The target is a DUF1643 domain-containing protein.

Target sequence: MNTIKSTIHTEAIFSDDEQHRYLLKKTWDEKKPACTVITMYPHLDGILSLDLTTVLIFNQLANSDQYGAVYLVNLFSNIKTSENLKHIKEPFDKHTDIHLMKVISESDTVILAYGAYAK

Starting minibinder sequence: MTRDEMKELIIKEAAKANRKVIVPAEPQEPPSPNTTIIREPGVDPDDYTEEEEDEFEAEGILQFIKVLNQ

The two are predicted to dock like this:
Amino acid sequence: MNTIKSTIHTEAIFSDDEQHRYLLKKTWDEKKPACTVITMYPHLDGILSLDLTTVLIFNQLANSDQYGAVYLVNLFSNIKTSENLKHIKEPFDKHTDIHLMKVISESDTVILAYGAYAK
Amino acid sequence: MTRDEMKELIIKEAAKANRKVIVPAEPQEPPSPNTTIIREPGVDPDDYTEEEEDEFEAEGILQFIKVLNQ
């Protein structure tokens, strides 16, 4: 019998009204470099409620054995529920862009995981 | 700043220093707005009404997975 223990540290930065998630950071190995992944928008808070996008990104990065952390950021920071992005009054703000630029500068790898048709 | 302008700034900032930048290949044709995305069991049926936005994100994720598996 072999017991393996592991820890994932999660930190997220929200707007005061929690309508925006500007950053989701997950760390599982501090000895490995961090990776920034940029997607279109968050669907859930990402702390204990993980959307499919977050699960796929995390599993791919962790299984590659090349990375120990992910900075997940988005072109649009408003947490998408069931509404079309065109109907959200404030899909992003100045804090969205500040966090995008900051995590890019702090990462060893940046992955642009948004489609060519995002506008 | 528009999102097109932000995408250009992201590429410019990401290309600085000794950073590895992964940009998945763009598809030749966007998914049809009426294309049904196969979803995990338990997904709310109403989500397909947002198909265009979900297709853009799903496309980016598929390209991301493809790049990482190379």
């Amino acid at each position: 019998m072999n017991t393996i223990k592991s820890t994932i540290h999660t930190e997220a930065i929200f707007s005061d009204d929690e309508q925006h998630r500007y950053l989701l950071k997950k760390t599982w190995d501090e000895k490995k470099p961090a990776c920034t992944v940029i997607t279109m928008y968050p669907h859930l808070d990402g702390i204990l409620s993980l959307d499919l996008t977050t699960v796929l990104i995390f599993n791919q990065l962790a299984n590659s054995d090349q990375y120990g952390a992910v900075y997940l950021v988005n072109l649009f920071s408003n947490i998408k529920t069931s509404e079309n992005l065109k109907h959200i009054k404030e899909p992003f703000d100045k804090h969205t862009d500040i966090h995008l630029m900051k995590v890019i500068s702090e990462s060893d790898t940046v992955i642009l995981a948004y489609g060519a048709y995002a506008k | 700043m528009t999102r097109d302008e932000m995408k250009e700034l992201i590429i410019k900032e990401a290309a600085k220093a000794n950073r590895k930048v992964i940009v998945p290949a763009e598809p030749q044709e966007p998914p049809s707005p009426n294309t049904t995305i196969i979803r995990e069991p338990g997904v709310d049926p109403d989500d397909y009404t947002e198909e265009e936005e979900d297709e853009f994100e799903a496309e980016g994720i598929l390209q991301f997975i493809k790049v990482l598996n190379q």

Every structure and binding outcome here is predicted from a modeled interface, not measured.

The first design carries P24S, in the binder's strand, where proline rests against target L112. For this variant, the interface is predicted to bind better, and it becomes the incumbent. Serine has no steady target contact, but binder K20 gives up its backbone hydrogen bonds to target D108 and V110, while binder N18 begins bonding to D108. The strand seems to slide into a new register, a different pairing of residues across the interface, which may explain the gain.

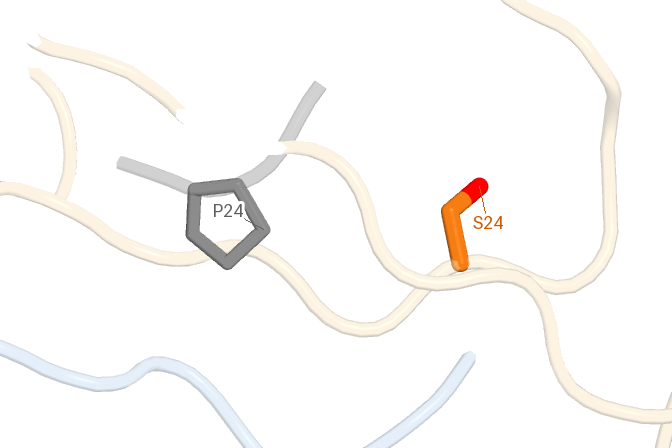
P24S, with the old binder overlaid on the new pose, the old side chain gray and the new one orange; target residues, blue in close-ups, are too distant to appear here. These views use one predicted model apiece and draw its polar contacts as dashes; the discussion ignores those that don't recur across predictions.

I65M changes a residue in the binder's second helix that touches target Q60. As a result of I65M, predicted affinity is neither gained nor lost, and the incumbent stays. Methionine also lies against Q60, so either hydrophobic side chain appears able to supply this contact.

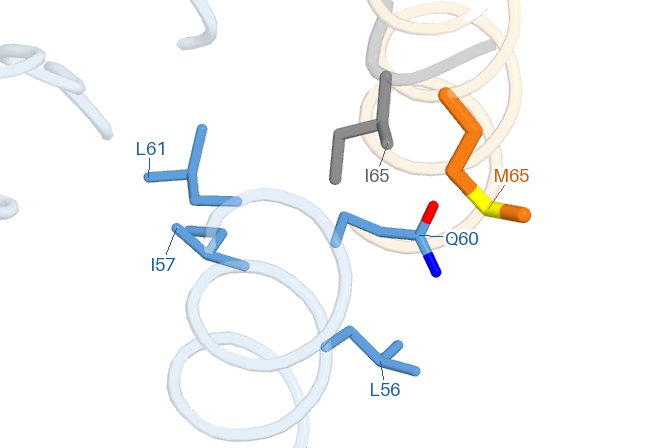
I65M with target L56, I57, Q60 and L61.

R19T replaces a strand arginine that pairs through its backbone with target D108 and V110 and leans on target T109. The model reports impaired binding, so arginine is kept. Threonine touches V110 but makes neither backbone bond, and binder V21 loses its own bond to V110. Although threonine generally suits strands, here it seems to loosen the pairing between the chains.

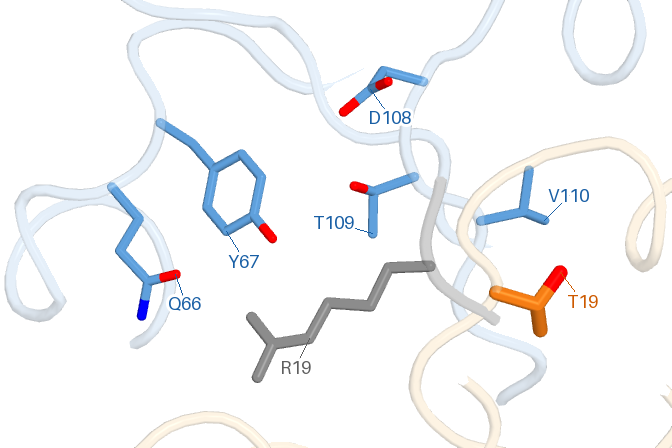
R19T with target Q66, Y67, D108, T109 and V110.

In the binder's first helix, I10 nestles among target I38, L100, I104 and L112. The binder is modified through I10L, and its predicted affinity holds steady, leaving the incumbent in place. Leucine keeps I38 and trades the other partners for target Y114. This hydrophobic patch apparently accepts either shape of an equally large side chain.

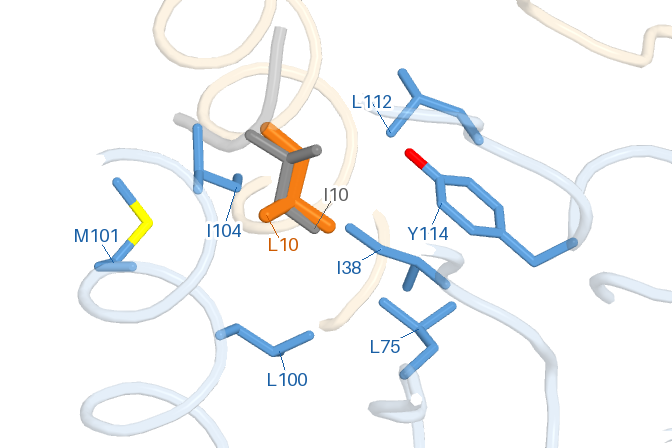
I10L with target I38, L100, I104, L112 and Y114.

R3D alters a first-helix arginine that forms a salt bridge with target D97, hydrogen-bonds to the backbone of target L75, and lies against target L75, F76 and F92. The R3D variant is predicted to bind far worse and is set aside. The model cannot place the binder with confidence. Aspartate probably falls short of the hydrophobic residues while putting a negative charge near another one, on D97.

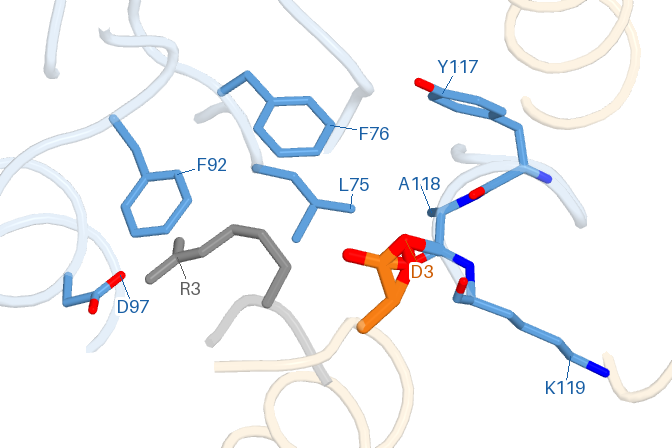
R3D with target L75, F76, F92 and D97.

E50F replaces a second-helix glutamate that touches target K80 and L85 and forms a salt bridge with the lysine. As a result, modeled affinity shows no real gain or loss, and the incumbent keeps glutamate. Phenylalanine settles against target H43 instead. Either this contact makes up for the salt bridge, or the bridge contributes little.

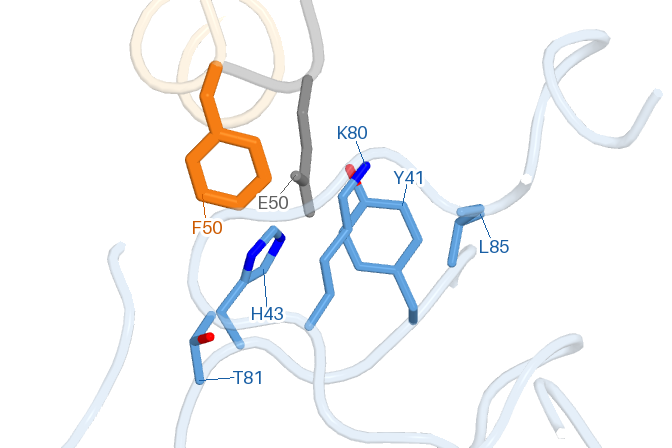
E50F with target Y41, H43, K80 and L85.

Farther along that helix, E57Q changes a glutamate that hydrogen-bonds to target T39 and the backbone of target M40. The model's verdict is unaltered binding, so the incumbent stands. Glutamine only grazes target T39, M40 and T53, while binder K7 gains a bond to the backbone of target A118. The glutamate's bonds may bring little net benefit, since burying a charge costs it favorable contact with water.

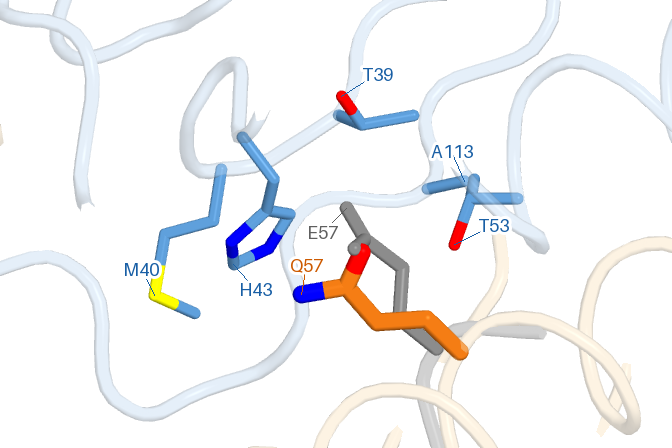
E57Q with target T39, M40, H43 and T53.

R3S returns to the binder arginine that pairs with target D97 and spans target L75, F76 and F92. With this replacement, predicted affinity falls steeply, and arginine stays. No reliable bound arrangement emerges. Serine is uncharged, so repulsion alone cannot explain both replacements at this position; the likelier common cause is the loss of arginine's reach and positive charge.

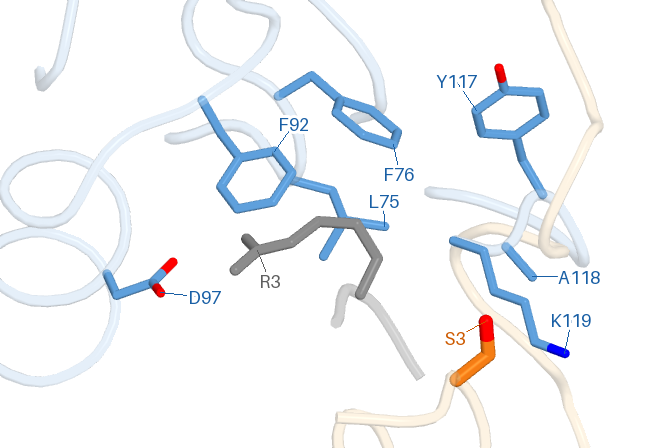
R3S overlaid on the earlier design's pose, with target L75, F76, F92 and D97.

F64A removes an aromatic ring from the second helix, where it touches target I111. For the F64A variant, the modeled interface binds far better, making P24S+F64A the incumbent. Alanine still touches I111. Elsewhere, binder A25 gains a backbone bond with target G115 and contact with target A116, and binder K20 reaches target L112. The ring plausibly crowds the interface, and removing it may let the neighboring strand extend its pairing.

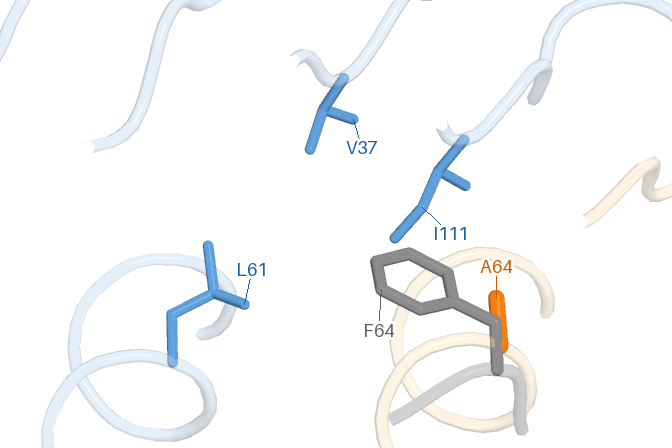
F64A with target V37, L61 and I111.

S24Q lengthens a strand serine that only brushes target G115. As a result of S24Q, predicted affinity is lost, and serine is retained. Glutamine makes a backbone bond with target L112, but binder N18 loses its bonds to target D108, which pairs with binder K20 again. This resembles the starting register. Proline and glutamine thus both seem to favor a less productive alignment than serine does.

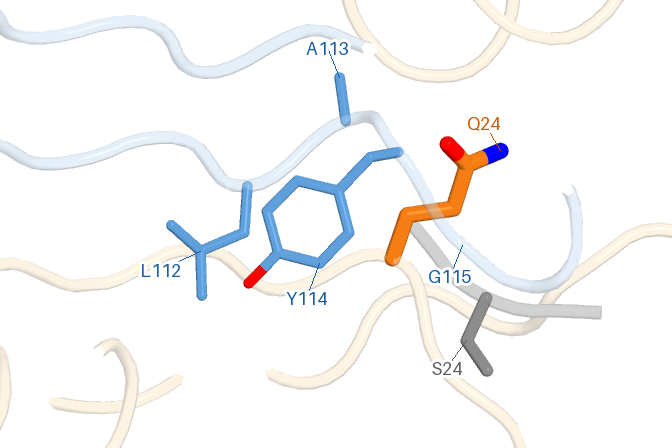
S24Q with target L112, A113, Y114 and G115.

N18Y sits in the loop before the binder's strand, where asparagine holds target D108 through both backbone and side-chain hydrogen bonds. The model gives impaired binding for N18Y, and the incumbent is unchanged. Tyrosine preserves the backbone bond and still touches D108, but the side-chain bond disappears. Asparagine's short amide is probably better placed to donate a hydrogen bond to that carboxylate.

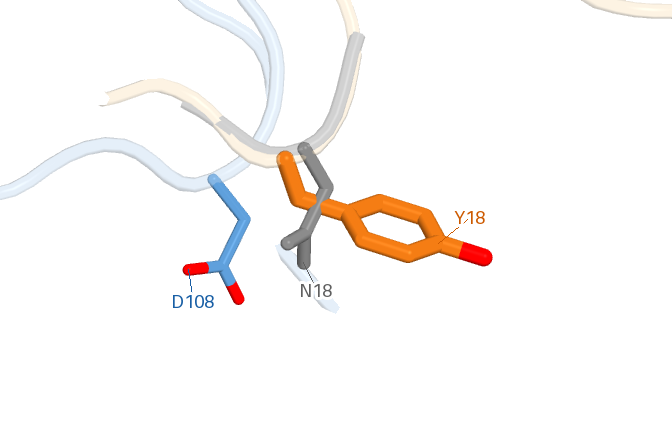
N18Y with target D108.

Binder A58, in the second helix, touches target T53. The binder is modified through A58L, and its predicted affinity rises; the incumbent is now P24S+A58L+F64A. Leucine has the same partner, and binder E57 gains contact with target A113. The larger side chain likely buries more surface around T53, although the contacts change too little to settle the reason.

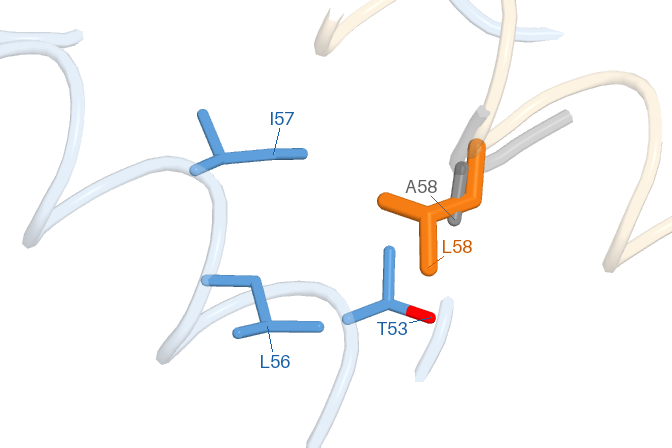
A58L with target T53, L56 and I57.

V21L changes a strand valine whose backbone pairs with target V110 and L112. For this variant, the interface is expected to bind no differently, so valine remains. Leucine keeps the pairing and adds contact with target I111, which binder L68 stops touching. One contact may simply be standing in for the other.

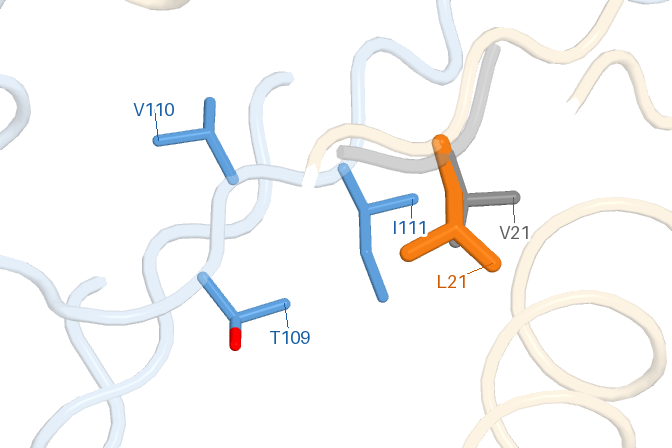
V21L with target T109, V110 and I111.

M6Y replaces a first-helix methionine lying against target D97 and L100. The result is a loss of computed affinity, and the replacement is dropped. Tyrosine bonds to the backbone of D97 and touches target M101, but binder L9 loses M101, and binder I10 loses target I104 and L112. The rigid ring may prop the helix away from its hydrophobic patch, costing more than the new bond returns.

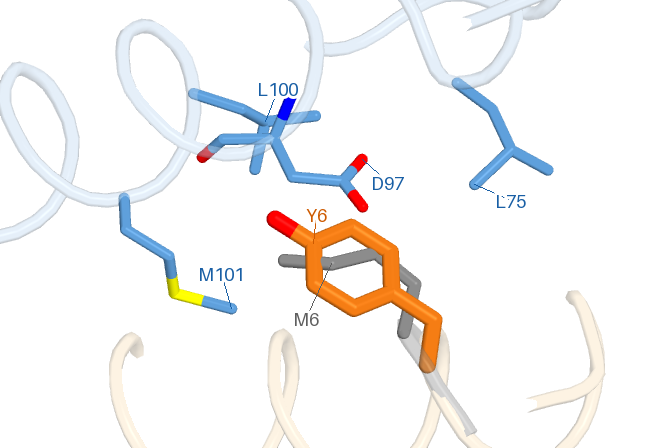
M6Y with target L75, D97, L100 and M101.

K20V exchanges a strand lysine that rests on target L112. The model reports improved binding, and K20V joins the incumbent. Valine makes only glancing contact with target V110 and L112, while binder E50 picks up target L85. These contacts do not readily explain the gain. Valine's preference for strands may steady the backbone, or removing a charge beside hydrophobic residues may help.

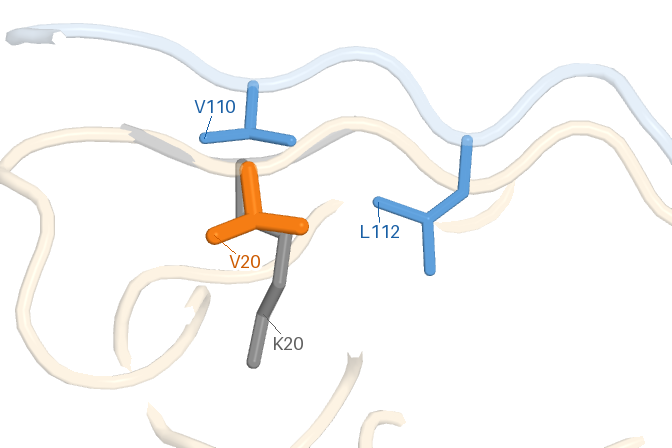
K20V with target V110 and L112.

V21A trims the binder valine that pairs with target V110 and L112. Predicted affinity is neither gained nor lost as a result, and the incumbent carries on. Alanine preserves the backbone bonds to both. With alanine and leucine each faring like valine, this position seems to work mainly through its backbone.

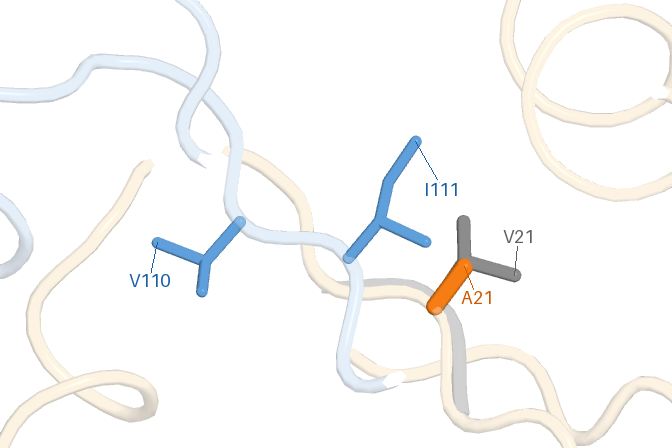
V21A with target V110 and I111.

V23W enlarges a strand residue that shares a backbone bond with target L112 and touches target A113 and A116. For the V23W variant, the interface is predicted to bind worse, so valine is kept. Tryptophan retains all those partners, but nearby binder A25 loses its backbone bond with target G115. The bulky ring probably displaces the adjoining loop.

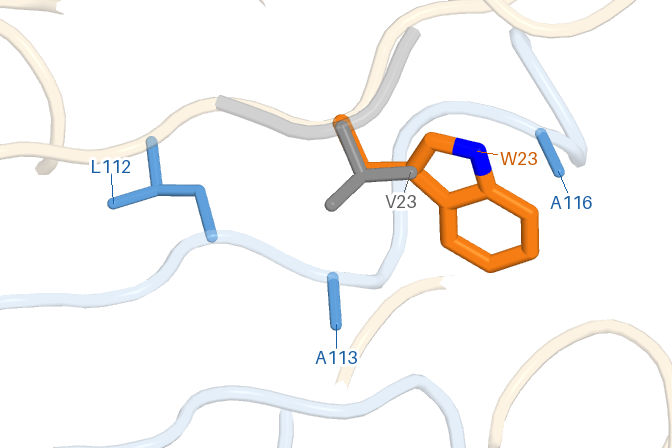
V23W with target L112, A113 and A116.

A25G removes the methyl group from the binder loop residue that pairs with target G115. As a result of A25G, modeled affinity is essentially unchanged, and the incumbent keeps alanine. Glycine makes the same backbone bond, which suggests that the methyl group matters little.

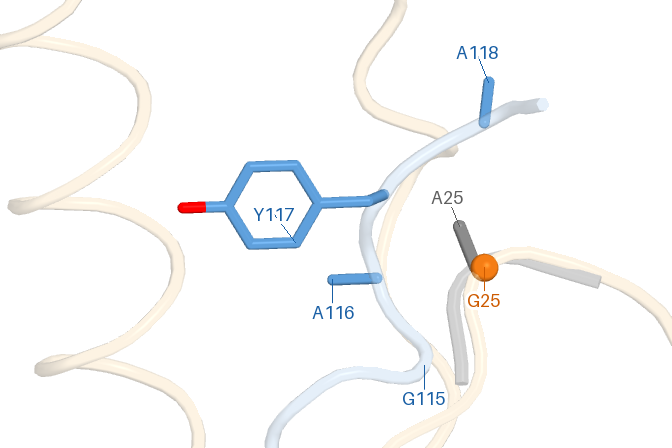
A25G with target G115, A116, Y117 and A118.

The best design overall is K20V+P24S+A58L+F64A. It is predicted to bind far better than the start, with a confidently modeled interface.

Final sequence: MTRDEMKELIIKEAAKANRVVIVSAEPQEPPSPNTTIIREPGVDPDDYTEEEEDEFELEGILQAIKVLNQ

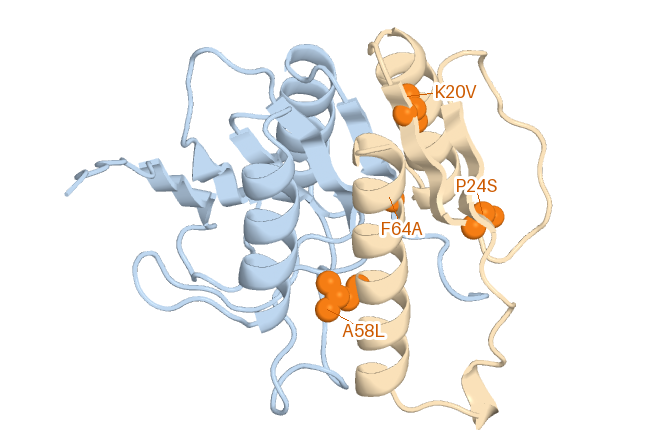
The whole final complex, with the target pale blue, the binder pale orange and the side chains that differ from the start as orange spheres.

The predictions favor a binder that pairs a strand with the target and supports it with two helices. In the first helix, they favor arginine at position 3, bridging to target D97 while lying across target L75, F76 and F92. Beside it, they prefer flexible methionine to tyrosine at binder position 6, and accept isoleucine or leucine at position 10.

Along the strand and its flanking loops, they favor backbone pairing from binder N18, R19, V21, V23 and A25 to target D108, V110, L112 and G115. The preferred binder side chains are asparagine at 18, arginine at 19, valine at 20 and 23, and serine at 24, with more freedom at 21 and 25. In the second helix, they favor leucine at 58 against target T53 and L56, and a small alanine at 64 against target I111. Binder positions 50, 57 and 65 tolerate the replacements tried.

The predictions argue against aspartate or serine at binder position 3, threonine at 19, proline or glutamine at 24, and the aromatic rings tried at 6, 18, 23 and 64. More generally, they disfavor a new local contact that comes at the expense of the strand's register or the packing of its neighbors.